# Mutating a minibinder against a DUF1844 domain-containing protein

A proline in a loop is the landmark of this site on a DUF1844 domain-containing protein from the PVC group. Beside the loop lies a helical surface bearing phenylalanine, methionine and threonine side chains, along with a glutamate.

Target sequence: MPEASFSFFVTTLAMQATIALGDVPEPQTNKSQENLPQAKFIVDTLGMLQEKTKGNLTQEEAALIEGVLYELRMSYVQKTGGKK

Starting minibinder, 69 residues: MSKKEKRQERAAAKLIKRFGEAAKEGGDPDALEEVLSWLSDYAKIFPDSKEIQELYDEYVKILEKKKSQ

Folding the sequences together gives this model.
């Protein structure tokens, strides 16, 4: 059983969000579908985790969640920009 | 590969690099095995991806090193 780590958990959520955005296919089925409400929930969850852990992360942990959030938020904006 | 498939391949490779770096830092064999499982799945989806194959080969070596210690 994997040991708990912040980086591992963040990356797992990032995978789920990226699949929900439709940016990568589901790895076991090769299906791609957008579920933008689920993607937003995961992105907001990552943002909440970043805020609650502020000041308690290693440099690598902070850089990881910052980079993940930047990319996920960019994708979400692109998927929702100009369309409803 | 189509334009969309190439974009998805690059996105998958980038995501797995992040996961692999987290797993390497912790040194946890179970996390490394999960990275290899994702690489195996995406290698089936993108069979011509040199980047995904190179990542797979890299993480196999890391896991073998951890198991031999």
């Amino acid at each position: 059983m994997p040991e708990a780590s912040f980086s591992f958990f963040v990356t797992t959520l990032a995978m789920q969000a990226t699949i929900a955005l439709g940016d990568v296919p589901e790895p076991q089925t090769n299906k791609s579908q957008e579920n933008l409400p689920q993607a937003k929930f995961i992105v907001d969850t990552l943002g909440m985790l970043q805020e609650k852990t502020k000041g308690n992360l290693t440099q690598e942990e902070a850089a990881l969640i910052e980079g993940v959030l930047y990319e996920l938020r960019m994708s979400y904006v692109q998927k929702t920009g100009g369309k409803k | 590969m189509s334009k969309k498939e190439k974009r998805q391949e690059r996105a998958a490779a980038k995501l797995i690099k992040r996961f692999g770096e987290a797993a390497k830092e912790g040194g946890d064999p179970d996390a490394l095995e999960e990275v290899l499982s994702w690489l195996s799945d995406y290698a089936k989806i993108f069979p011509d991806s040199k980047e995904i194959q190179e990542l797979y080969d890299e993480y196999v070596k890391i896991l073998e090193k951890k198991k031999s210690q």

Every structure and outcome here is computed, not measured, with effects judged by how a prediction model rates the interface. Each candidate is made from, and compared with, the best design so far, called the baseline.

## Phe46 to Met

Binder Phe46, in the loop after helix 2, rests against target Pro25. With Met here, the candidate ranks worse and is dropped. Met still reaches Pro25, but binder Gln8 and Asp30 lose hydrogen bonds to the target backbone. A flat ring may seat the proline better than a flexible chain does.

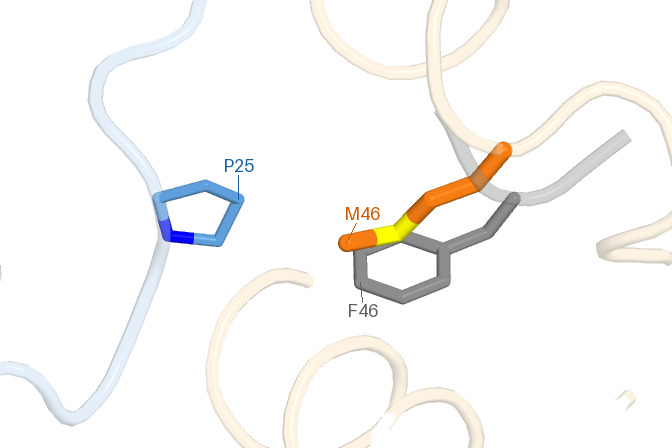
Phe46 to Met beside target Pro25, with the old side chain gray, the new one orange and the target blue. In every panel, a dashed line is a polar contact in that particular model; some don't hold up in repeat predictions, and the text doesn't count them.

## Trp38 to Tyr

On binder helix 2, Trp38 lies against target Met15. The Tyr candidate is predicted to bind more tightly and becomes the baseline. Tyr keeps Met15 and also meets target Pro27, so the smaller ring may fit better between the target's helix and loop.

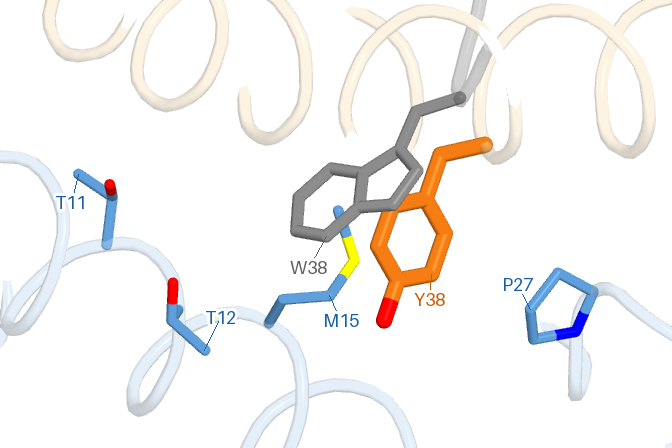
Trp38 to Tyr, with target Thr11, Thr12, Met15 and Pro27.

## Phe19 to Met

Phe19, on binder helix 1, touches target Phe8, Thr11 and Thr12. Met brings a predicted gain and is carried forward. It trades Thr12 for target Met15, which binder Tyr42 now touches too. A flexible chain perhaps settles into this surface more easily than a rigid ring.

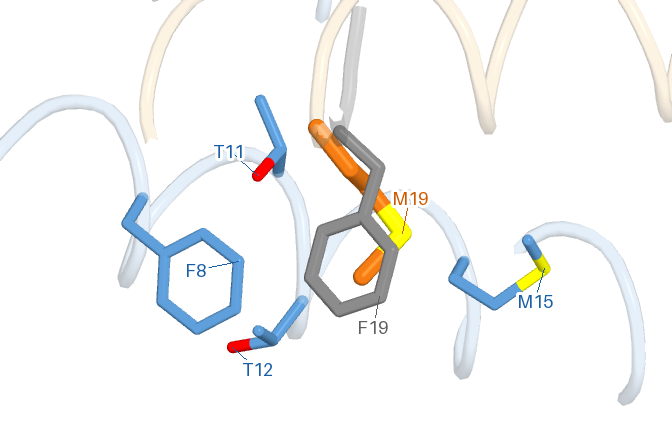
Phe19 to Met among target Phe8, Thr11, Thr12 and Met15.

## Arg18 to Leu

Binder Arg18, on helix 1, forms a salt bridge with target Glu71. Predicted binding is about the same with Leu, and the baseline stays. Leu gives up the bridge and leans on target Leu64. Either the nonpolar contact compensates, or the bridge contributes little.

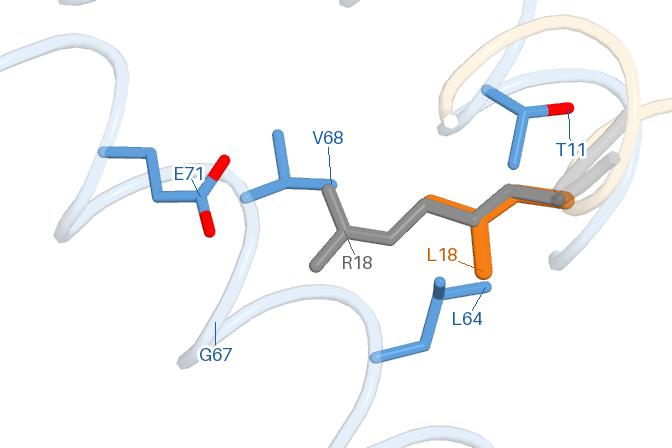
Arg18 to Leu near target Leu64, Val68 and Glu71.

## Leu15 to Glu

Leu15, on binder helix 1, nestles against target Ala14, Met15 and Thr18. Glu causes a large predicted loss and is discarded. It finds no stable partner, the binder shifts position, and binder Gln8 and Tyr38 lose contacts with the target loop. The likely cause is the cost of burying a charge against a mostly nonpolar patch.

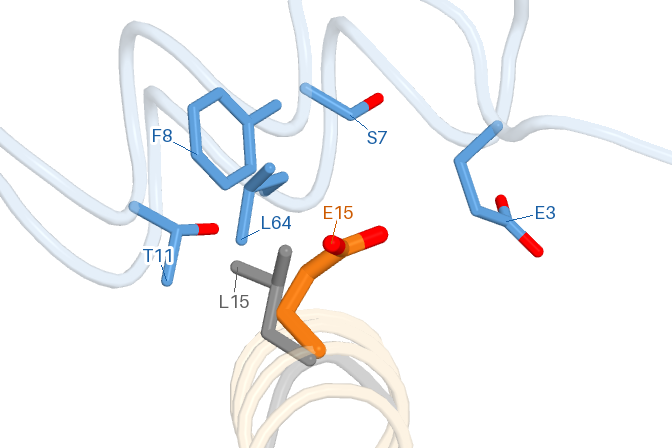
Leu15 to Glu, with the old binder laid onto the new pose, near target Ser7, Phe8, Thr11 and Leu64.

## Ile45 to Met and Phe46 to Tyr

Binder Ile45, on helix 2, contacts target Pro25, Pro27 and Asn30, while neighboring Phe46 meets Pro25. The pair is predicted to be harmful and is not kept. Met retains its predecessor's partners, but Tyr only grazes Pro25. Binder Gln8 also loses target Val24, and binder Tyr42 loses Met15. Looser packing around the loop may be responsible, though neither mutation can be blamed alone.

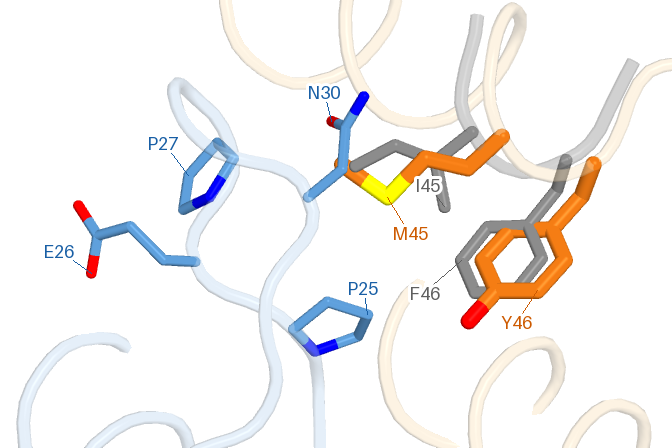
Ile45 to Met and Phe46 to Tyr, with target Pro25, Pro27 and Asn30.

## Lys14 to Arg

Lys14, on binder helix 1, pairs with the negative charge of target Glu71. Arg is predicted to be harmless but offers no advantage, so Lys remains. The salt bridge persists, suggesting that either positive side chain serves.

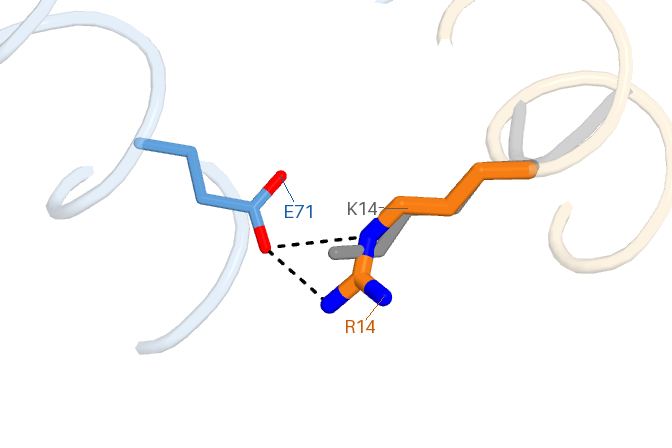
Lys14 to Arg opposite target Glu71.

## Ile45 to His

This mutation replaces binder Ile45 alone, where it sits against target Pro25, Pro27 and Asn30. The candidate is predicted to bind more weakly, and Ile stays. His hydrogen-bonds to Asn30 and the Pro27 backbone but leaves Pro25. The new bonds, which must compete with water, apparently do not repay the lost nonpolar packing.

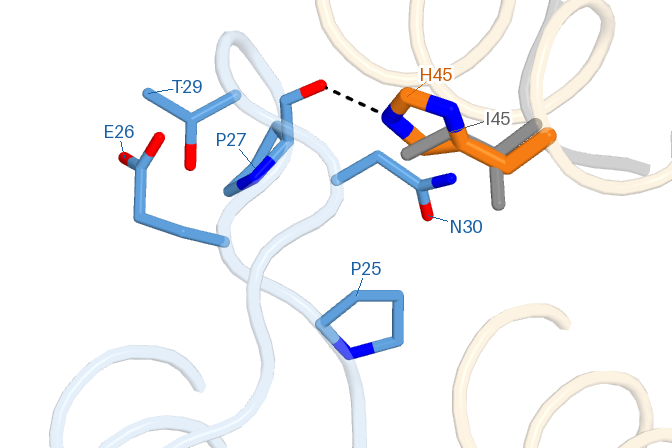
Ile45 to His beside target Pro25, Pro27 and Asn30.

## Glu25 to Asp and Glu34 to Lys

Binder Glu25, on helix 1, sits near the like charge of target Glu60, and binder Glu34, on helix 2, touches target Phe8. The candidate ranks about level with the baseline and is not adopted. Asp remains close to Glu60, so any repulsion probably persists. Lys still meets Phe8, plausibly through the hydrocarbon part of its chain.

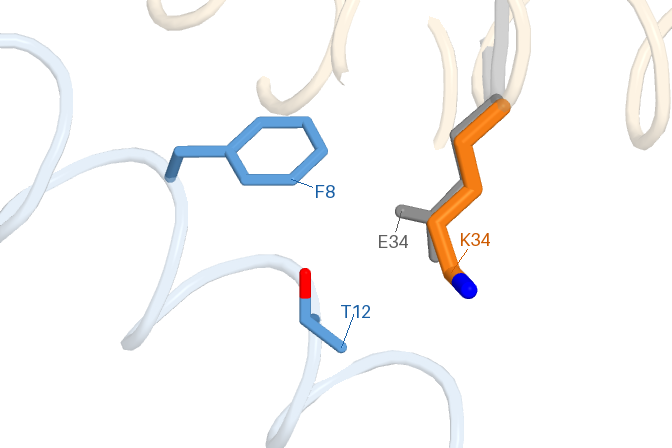
Glu34 to Lys, with target Phe8 and Thr12.

## Arg18 to Glu and Met19 to Lys

Binder Arg18 bridges to target Glu71, and binder Met19 lies against target Phe8, Thr11 and Met15. Together the mutations leave predicted binding roughly unchanged, and neither is kept. Glu loses the bridge and merely brushes target Thr11 and Val68. Lys keeps Phe8 and Thr11, loses Met15 and hydrogen-bonds to target Thr12. Its long, flexible chain may stand in for Met, and the Arg18 bridge again looks dispensable, although opposing effects could be cancelling.

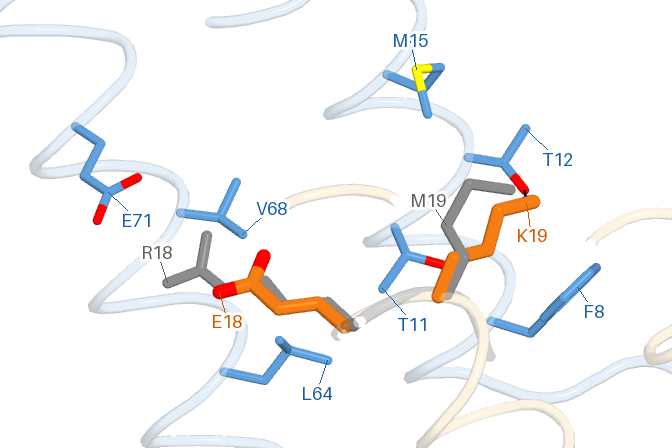
Arg18 to Glu and Met19 to Lys, with target Phe8, Thr11, Thr12, Met15, Val68 and Glu71.

## Ala11 to Leu and Ala31 to Glu

Binder Ala11, on helix 1, scarcely reaches target Asp23 and Val24, while binder Ala31, on helix 2, contacts target Phe8. Predicted binding is stronger, and both mutations enter the baseline. Leu fits against target Thr18, Asp23 and Val24, and Glu stays on Phe8. Binder Val35 gains Phe8 and binder Arg18 gains Thr11, while binder Gln8 loses Asp23 and Leu15 loses Ala14. Leu filling spare room is a plausible explanation, but neither mutation is tested alone.

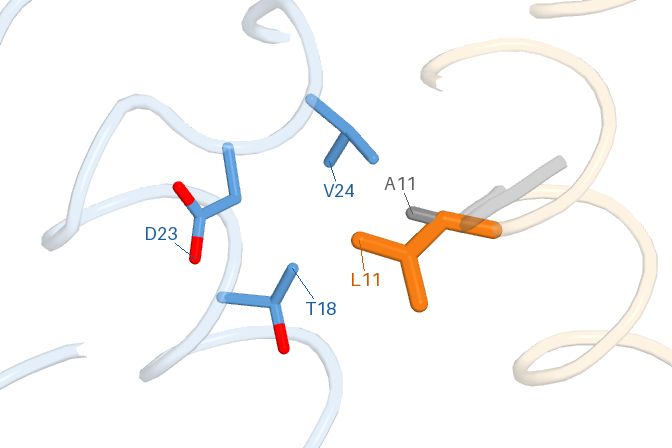
Ala11 to Leu beside target Thr18, Asp23 and Val24.

## Gln8 to Val

Gln8, on binder helix 1, lies along target Val24 and Pro25 and hydrogen-bonds to Ser32. The Val candidate ranks far worse and is set aside. Val touches target Asp23 and Val24 but reaches neither Pro25 nor Ser32, and binder Phe46 also comes away from Pro25. The length and polar tip of Gln probably help hold this end of the binder against the loop.

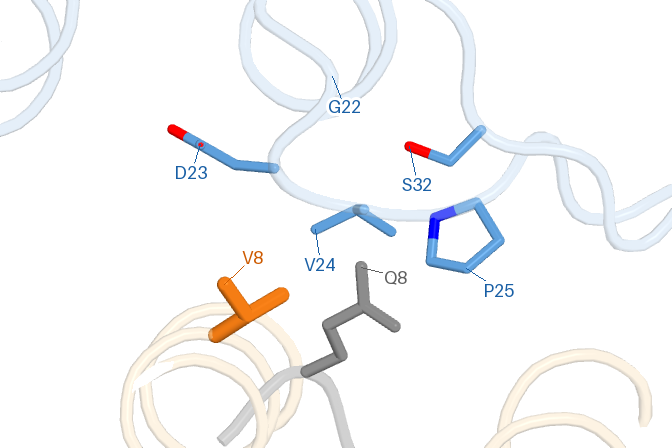
Gln8 to Val, with target Asp23, Val24, Pro25 and Ser32.

## Asp28 to Ser

Asp28, in the loop between binder helices 1 and 2, has no lasting target contact in the current baseline. Ser is predicted to be neutral, so Asp stays. Ser finds no partner either, which likely explains the indifference.

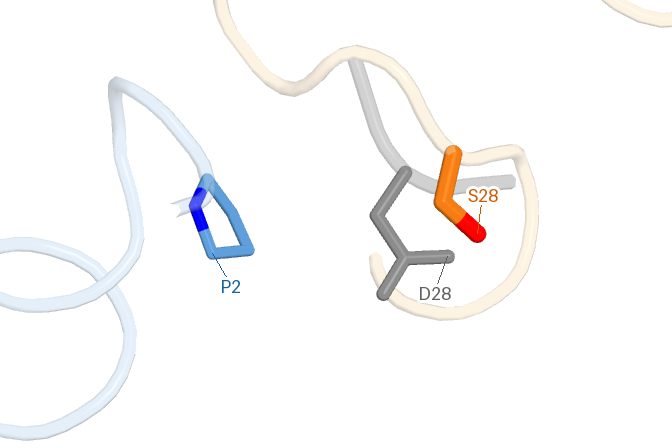
Asp28 to Ser, with target Pro2.

## Tyr42 to His

Tyr42, on binder helix 2, spans target Met15, Pro25 and Pro27 and hydrogen-bonds to the Pro25 backbone. With His, predicted binding is far weaker, and Tyr is retained. His keeps only Pro27, which binder Tyr38 no longer touches. The smaller, more polar ring seems unable to link the target's helix and loop or to reproduce the hydrogen bond.

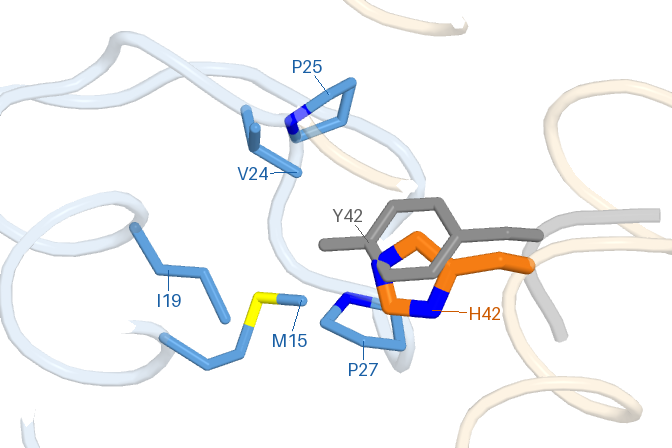
Tyr42 to His among target Met15, Val24, Pro25 and Pro27.

## Asp41 to Gly

Binder Asp41, on helix 2, leans on target Pro27. Gly yields no clear predicted gain or loss, and the baseline stands. Contact with Pro27 becomes marginal, binder Met19 gains target Thr12, and binder Gln8 loses its hydrogen bond to Ser32. This suggests that Asp41 is peripheral, and that the Ser32 bond alone does not explain the value of Gln8.

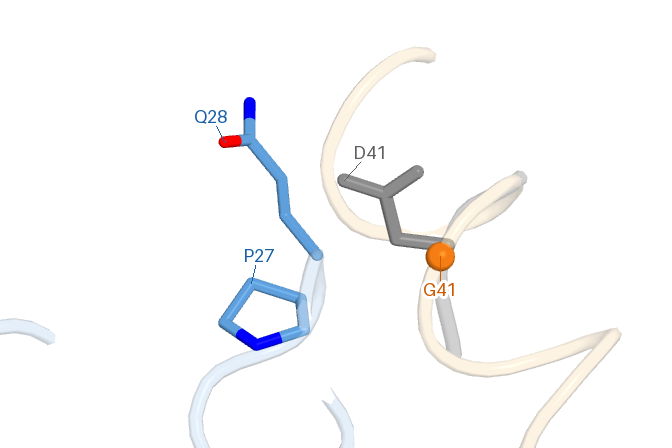
Asp41 to Gly near target Pro27 and Gln28.

## Ala22 to Gln

Ala22, on binder helix 1, touches target Ser7 and Phe8. The Gln candidate ranks about the same and is not carried forward. Gln keeps both partners, and binder Arg18 picks up target Leu64. There appears to be room for a longer side chain here, with little reward for it.

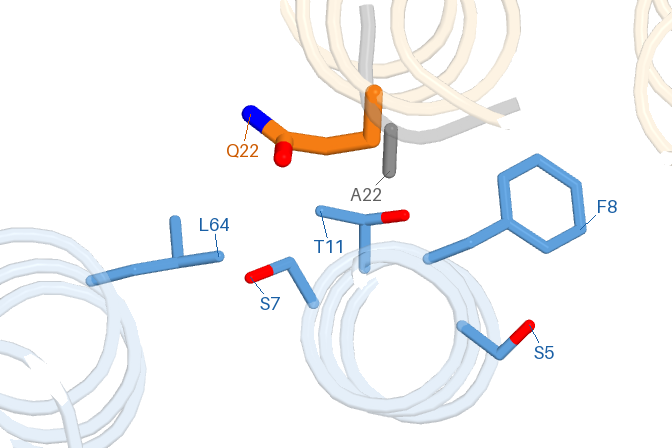
Ala22 to Gln, with target Ser7, Phe8 and Leu64.

## The final design and what the predictions favor

The best design combines Trp38 to Tyr, Phe19 to Met, Ala11 to Leu and Ala31 to Glu. It ranks far better than the start, and its interface is predicted with confidence.

Final sequence: MSKKEKRQERLAAKLIKRMGEAAKEGGDPDELEEVLSYLSDYAKIFPDSKEIQELYDEYVKILEKKKSQ

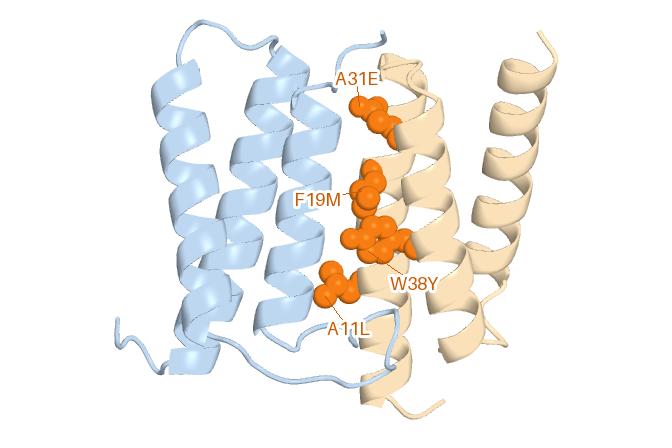
The final complex, with the target pale blue, the binder pale orange and side chains that differ from the start as orange spheres.

The predictions favor a binder that packs closely around the target's Pro25 loop while covering the helix at Met15. Binder Gln8, Leu15 and Tyr42 appear to carry the interface. They call, respectively, for a long polar side chain that reaches Pro25, a nonpolar one against Met15 and Thr18, and an aromatic one that spans helix and loop and hydrogen-bonds to the Pro25 backbone.

Around these, the preferred binder residues are branched, nonpolar Ile45 and aromatic Phe46 on the loop, Tyr over Trp at 38, and flexible Met over Phe at 19. Leu11 and Glu31 are favored as a pair. Binder positions 14, 18, 22, 25, 28, 34 and 41 tolerate the mutations tried, without predicted benefit.

The predictions argue against putting a negative charge at binder position 15, shortening the side chains at 8 or 42, or giving up packing on target Pro25 in exchange for hydrogen bonds nearby.